# Tuning a minibinder against an ImmA/IrrE metallo-endopeptidase

The target, an ImmA/IrrE family metallo-endopeptidase from Micrococcaceae: MGYEEKAEELGVTIIDGYPPNGWWACYDPDTHTILRHVELAALQRRSSTWHELGHAYFRHVGCNPRQEAQASMWAARHLISPDAFVAAAQIDDDVIAIAHRLFVLPRDVRNFVKSLSFEEMLALRKRIGWGIP

The starting design, a 67-residue minibinder: PSKPPPPEEVAAYLEELFERLETASPEEAERLFEALENGLAMMRLVPPEKLREYARRYRRARRRFGR

Modelled complex:
Amino acid sequence: MGYEEKAEELGVTIIDGYPPNGWWACYDPDTHTILRHVELAALQRRSSTWHELGHAYFRHVGCNPRQEAQASMWAARHLISPDAFVAAAQIDDDVIAIAHRLFVLPRDVRNFVKSLSFEEMLALRKRIGWGIP
Amino acid sequence: PSKPPPPEEVAAYLEELFERLETASPEEAERLFEALENGLAMMRLVPPEKLREYARRYRRARRRFGR
Repeated sequence: MGYEEKAEELGVTIIDGYPPNGWWACYDPDTHTILRHVELAALQRRSSTWHELGHAYFRHVGCNPRQEAQASMWAARHLISPDAFVAAAQIDDDVIAIAHRLFVLPRDVRNFVKSLSFEEMLALRKRIGWGIP
Repeated sequence: PSKPPPPEEVAAYLEELFERLETASPEEAERLFEALENGLAMMRLVPPEKLREYARRYRRARRRFGR
């Protein structure tokens, strides 16, 4: 599912413009809109849009690290499927190698891993061939 | 908000991509060049001198692959 379809599902308006402070994108809960930088490259654009959709999905208000982590992990699960992660990690388990192979940001890979429950982590490690902790 | 990563993180990312390019097949190089273009876009907010350095390395690498 692309982020355009998710935005429609959530009733979110995406506007291209110039976020403050050098930000790539931001979410305004008062208007239920995402302001996305006009100059983002494809990788930045996709990653940033999913992150802000996370804020929209959770209806976050304000700005705090817990909400940021929650939105980032939610976005990572939409950017990366478990099957795709396993396939990439079987070839080369370095975070940057996985990110480049999946065409996501390195932080998206890290947030995907952070989003896994203990049981999910064990299942994926077994499929990849990593050691069980 | 979606924010740029710290400049040192972007630099480390670019350095790793250039390293992988050293042993890349032509098919791998195509994917790496797309990642490098996006990484250079992320460097927009770092000192211009560093950005010019990475851009020169990118162009040299493209010429090496006939691009």

In the starting model, the binder's N-terminal tail ran beside the target strand formed by W24, A25 and C26, reaching target H51 and E52. The binder's first helix lay against target I96 and P106, near the acidic D92 and D94. Its second helix covered target L43, H100, F103 and L105.

Every structure and binding outcome described here was computed, not measured. Each mutant was built on the best design so far, called the current lead, and compared with it.

## 1. K3Y

In the binder's tail, K3 rested against target W23 while its backbone hydrogen-bonded to target R107. Tyrosine here was disfavored by the calculation. The mutant could not be placed reliably on the target, so there were no new contacts to explain the result.

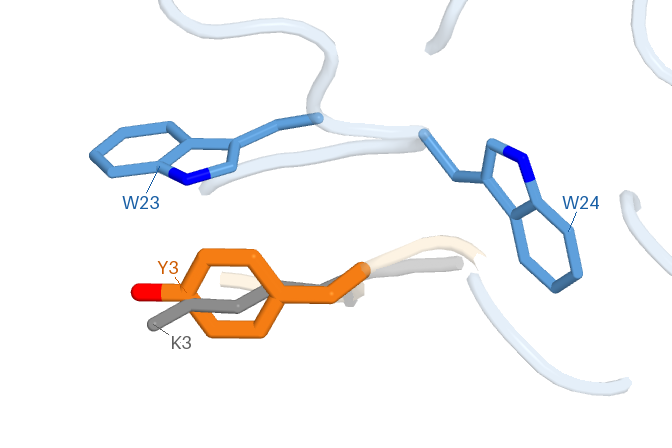
Binder mutation K3Y, with the old side chain in gray, the new one in orange, and target W23 and W24 in blue. Each close-up shows one of several predicted models, with close polar atoms joined by dashes; the text counts only contacts that most of the models share.

## 2. A41Q

Binder A41, on the second helix, only grazed the target's own A41 and Q44. With glutamine, the modelled interaction stayed about the same, and the mutation was not kept. The longer side chain settled against target A41, but binder R44 lost its hydrogen bond to the backbone of target E39. The gain and loss may have cancelled.

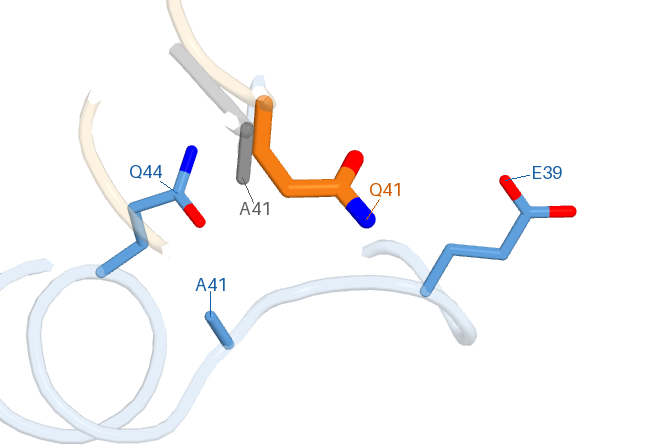
Binder mutation A41Q beside target E39, A41 and Q44.

## 3. P1Y

Tyrosine replaced the binder's N-terminal proline, which touched target W23 and C26 and made a backbone hydrogen bond to target H51. This mutation was expected to reduce affinity. No dependable binding mode emerged, perhaps because a large aromatic group fitted poorly where the compact proline ring had been.

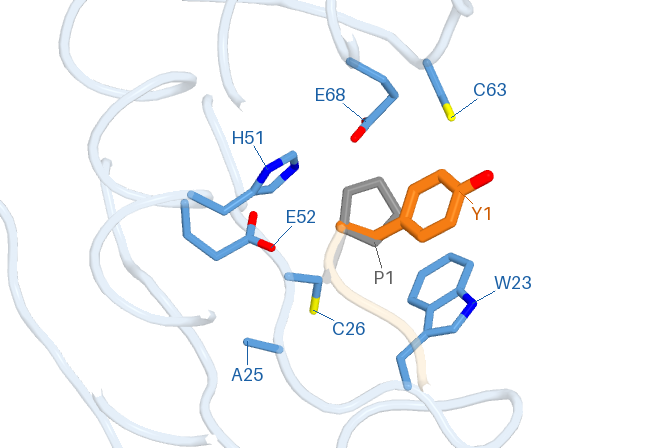
P1Y among target residues including W23, C26, H51 and E52.

## 4. K3P

Binder K3, the neighbor of target W23 and R107, became proline. Predicted affinity was essentially unchanged, and the starting design remained the current lead.

Proline kept the backbone bond to R107 but no longer touched W23. Nearby, binder P1 lost contact with target C26, and binder S2 traded hydrogen bonds to target S48 and R107 for one to E52. A stiffer tail may have offset the losses.

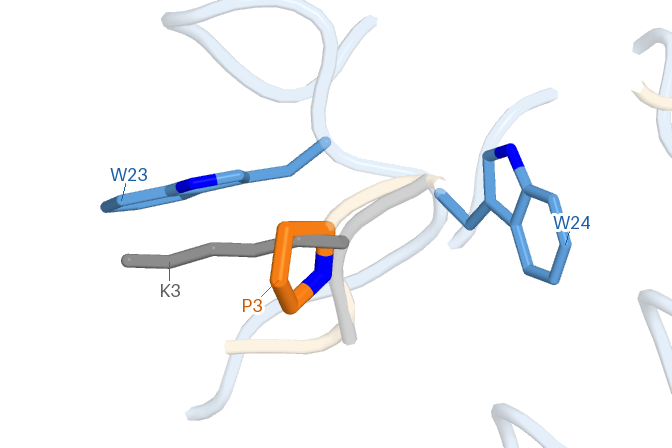
K3P next to target W23 and W24.

## 5. K3L

Leucine took the place of the same lysine against target W23. The modelled interaction got weaker, and the binder's position became uncertain. Together with the tyrosine result, this suggested that a nearby tryptophan was not enough to make the position welcome bulky hydrophobic groups.

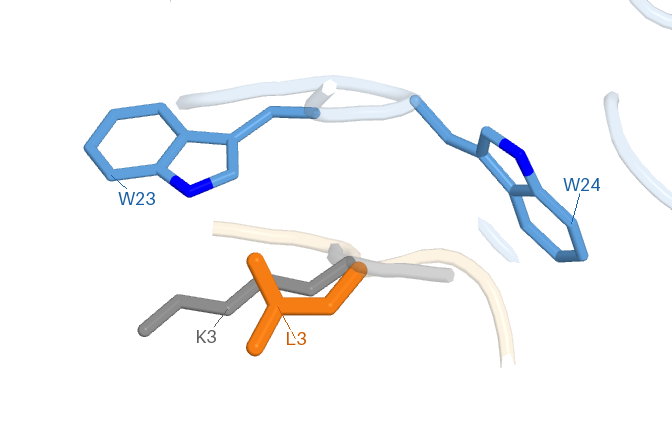
K3L alongside target W23 and W24.

## 6. S2T

Binder S2 paired its backbone with target W24 and A25 and sat against A25 and S48. It also hydrogen-bonded to target S48 and R107 and, through its backbone, to E52. Changing it to threonine was expected to enhance affinity, and this mutant became the current lead.

T2 preserved the backbone bonds and added packing against W24, while its hydroxyl bonded to E52 instead of S48 and R107. Threonine's extra methyl group probably improved the fit, and its branched shape tends to suit the extended backbone needed to pair with a strand.

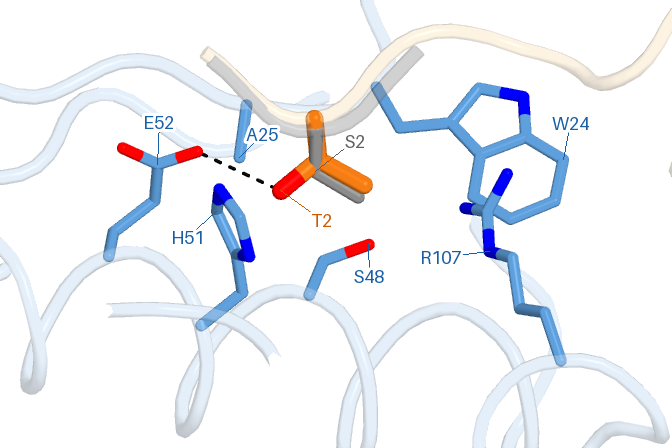
S2T surrounded by target W24, A25, S48, H51, E52 and R107.

## 7. A35K

On the binder's second helix, A35 lightly brushed target L43 and H100. The calculation strongly disfavored lysine here and gave no trustworthy arrangement of the complex. A long, positive side chain may have been crowded, or repelled by nearby target R101. Sparse contact does not always mean spare room.

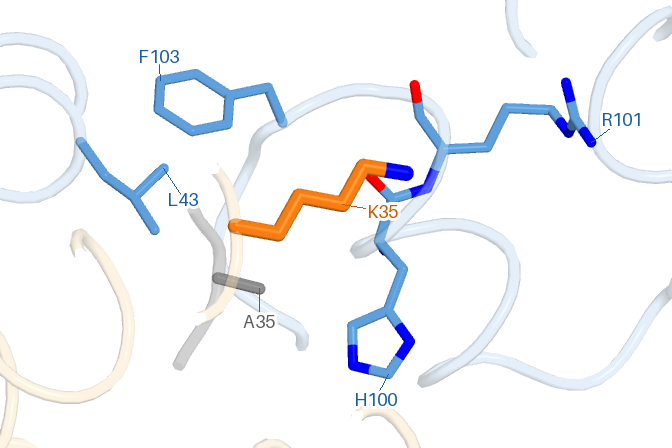
A35K facing target L43, H100, R101 and F103.

## 8. R31Y

In the current lead, R31 on the second helix hydrogen-bonded to the backbone of target R101. Swapping it for tyrosine weakened the modelled interaction. Y31 scarcely reached R101, and binder L32 lost its packing against target H100. The rigid ring probably could not reproduce the reach of arginine's flexible hydrogen-bond donor.

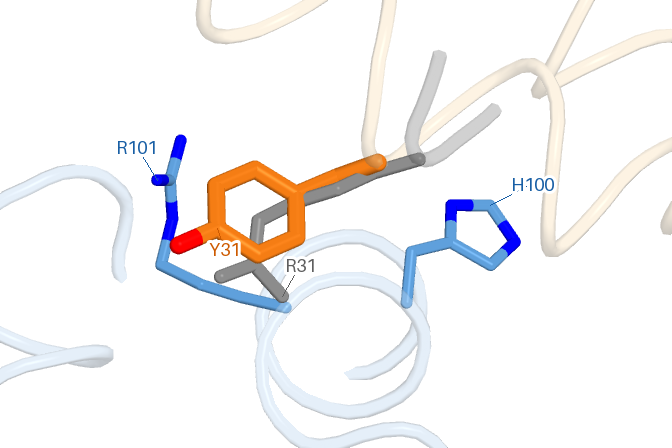
R31Y near target H100 and R101.

## 9. P1R/N38W

This mutant changed two separate parts of the binder. P1 had contacted target W23, C26 and H51. N38, on the second helix, had lain against target A41 and L43 and hydrogen-bonded to the backbone of L43 and Q44.

The pair was expected to reduce affinity greatly, and the complex could not be modelled with confidence. Both replacements were much larger, and tryptophan lacks asparagine's amide, but their effects could not be separated.

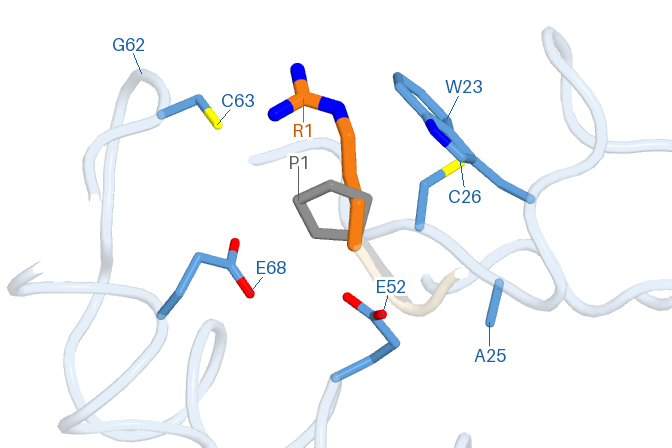
P1R with target residues including W23, C26, E52 and E68.

## 10. P1M

Methionine replaced binder P1 at its site beside target W23, C26 and H51. The calculation disfavored the change.

M1 retained those contacts and added backbone hydrogen bonds to target H55 and E68. Binder E28 also gained a hydrogen bond to target H100 and a salt bridge to R101. The contacts therefore did not explain the outcome. Losing proline's compact, rigid ring was one possible cost shared by all the substitutions here.

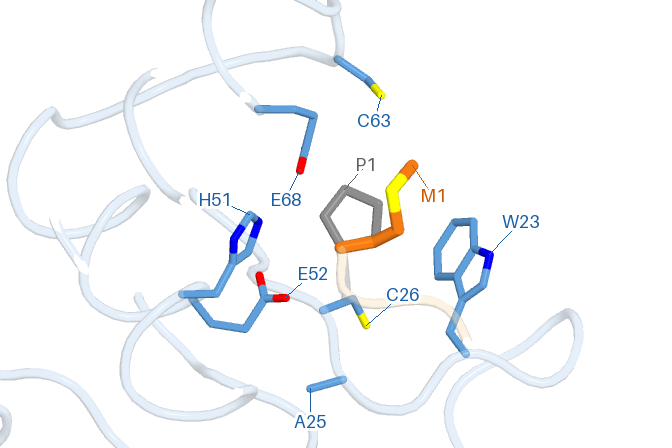
P1M amid target residues including W23, C26, H51 and E68.

## 11. R20A

R20, on the binder's first helix, formed salt bridges with target D92 and D94 and leaned on A97. Trimming it to alanine left predicted affinity about the same, so the current lead stood.

A20 made no lasting contact, although binder E28 gained a salt bridge to target R101 and binder R31 packed against that same residue. Either these compensated, or the original salt bridges were worth little, as is common when water competes for the charges.

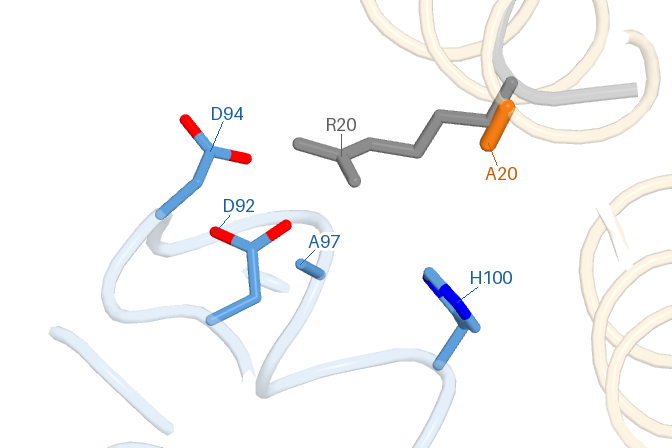
R20A opposite target D92, D94, A97 and H100.

## 12. R20M

The same arginine, with its salt bridges to target D92 and D94, was changed to methionine. The modelled interaction got stronger, and R20M joined S2T in the current lead.

M20 nestled against target A97 and H100. Elsewhere, binder P4 gained contact with target G22, and binder E16 came close to the similarly charged target D92. Since removing the charge with alanine had made little difference, the benefit probably came from methionine's long, nonpolar side chain.

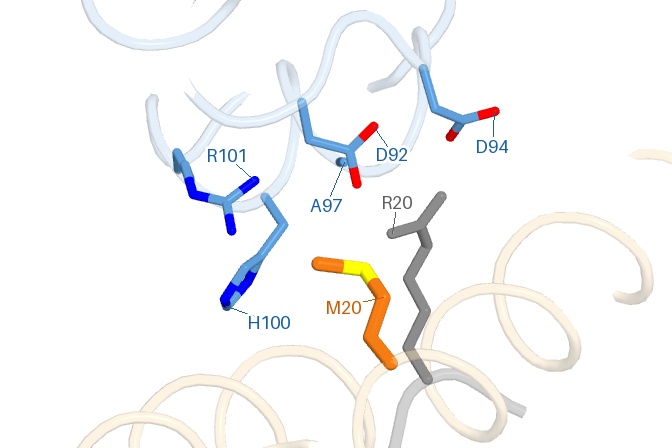
R20M with target D92, D94, A97, H100 and R101.

## 13. P4H/L17Y

Binder P4 lay against target G22 and W24, while L17 on the first helix touched target H100. With histidine and tyrosine in their respective places, the modelled interaction became far weaker. No reliable binding geometry was found. A looser tail or crowding near H100 could have been responsible, but neither mutation was tested alone.

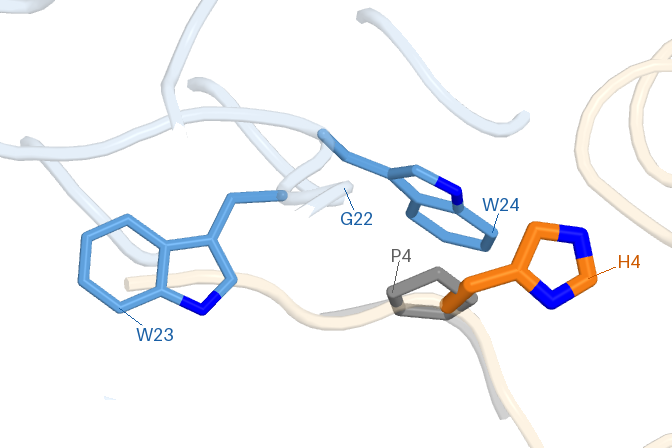
P4H beside target G22, W23 and W24.

## 14. Y13L

Y13 on the binder's first helix spanned target I96 and P106. Leucine at this position was expected to reduce affinity sharply.

L13 reached only I96. The contacts of binder P4 with target G22 and binder L17 with target H100 also disappeared, and binder E16 no longer sat near target D92. The broad aromatic ring seemed both to cover a hydrophobic patch and to help seat the rest of the binder.

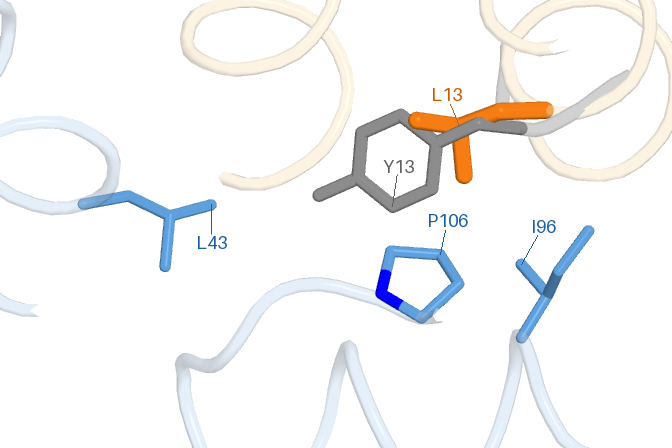
Y13L near target L43, I96 and P106.

## 15. E16K

Binder E16, on the first helix, rested on target I96 with its negative charge near target D92 and D94. Reversing the charge with lysine was favored by the calculation, and the mutation was carried forward.

K16 kept the I96 contact and also packed against D94. No salt bridge appeared, so the likely gain was relief of repulsion in an acidic neighborhood, with lysine's hydrocarbon stem preserving the packing.

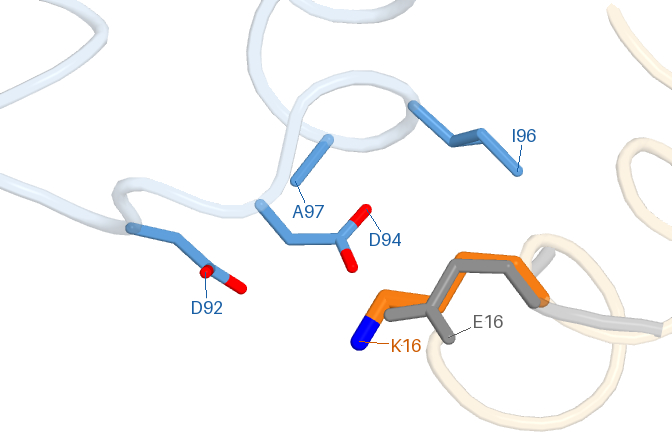
E16K facing target D92, D94, I96 and A97.

## 16. K3P

Proline was introduced at binder position 3 of the updated lead, where lysine still touched target W23 and bonded through its backbone to R107. The calculation showed no clear preference, and lysine stayed.

P3 held the R107 bond but gave up W23. Binder P5 gained contact with R107, while T2 lost its packing against target A25 and P4 against target G22. As before, the tail appeared to adjust at little net cost.

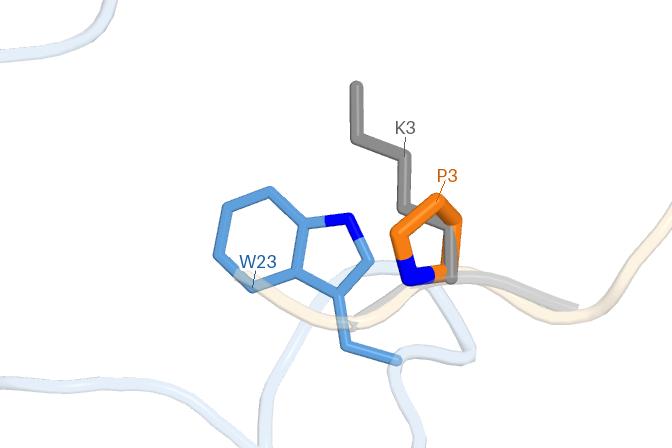
K3P shown with target W23.

## 17. S25D/A35S

Binder S25, in the loop between the helices, had no persistent contact with the target, and binder A35 only skimmed target H100. Together, the two mutations were expected to enhance affinity, and the mutant became the current lead.

S35 hydrogen-bonded to H100, and binder E34 and N38 both gained packing against target F103. A small hydroxyl may have fitted where lysine had not. D25 remained out of steady contact, but it could have stabilized the start of the second helix, so neither mutation could take sole credit.

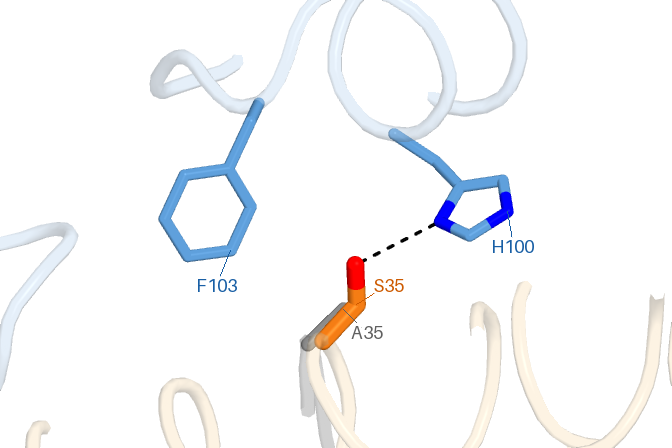
A35S next to target H100 and F103.

## The resulting design

The best design overall carried S2T/E16K/R20M/S25D/A35S: PTKPPPPEEVAAYLEKLFEMLETADPEEAERLFESLENGLAMMRLVPPEKLREYARRYRRARRRFGR

The calculation favored it over the starting design by a wide margin, and its interface was predicted with confidence.

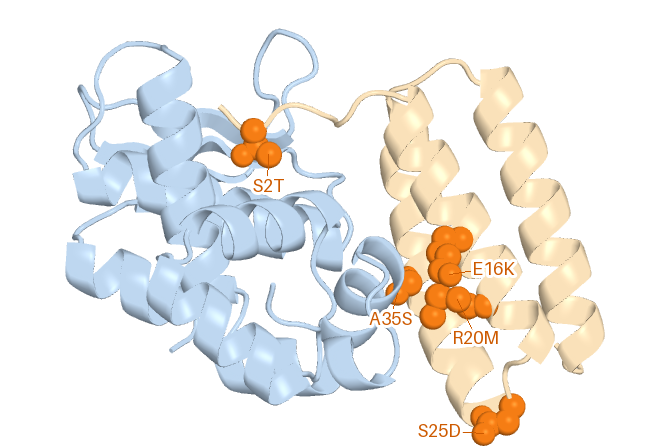
The whole final complex, with the target in pale blue, the binder in pale orange and the side chains that differ from the start as orange spheres.

## What this target wants from a binder

The predictions favored an extended tail paired with target W24 and A25, with proline at binder position 1 and threonine at position 2 to pack on W24 and bond to target E52. Position 3 accepted lysine or proline, while binder P4 and P5 lay against W24.

On the binder's first helix, the preferred residues were an aromatic Y13 across target I96 and P106, a positive K16 near the acidic patch, and a nonpolar M20 against target A97. On the second, the models favored arginine over tyrosine at 31 and a small residue at 35, with serine bonding to target H100 in a design that also carried D25. Binder N38 bonded to the target backbone and M42 touched target W24, Q44 and L105, though neither was tested individually.

The calculations argued against larger residues at binder position 1, tyrosine or leucine at 3, leucine at 13, a negative charge at 16 and lysine at 35, as well as the pairs P1R/N38W and P4H/L17Y.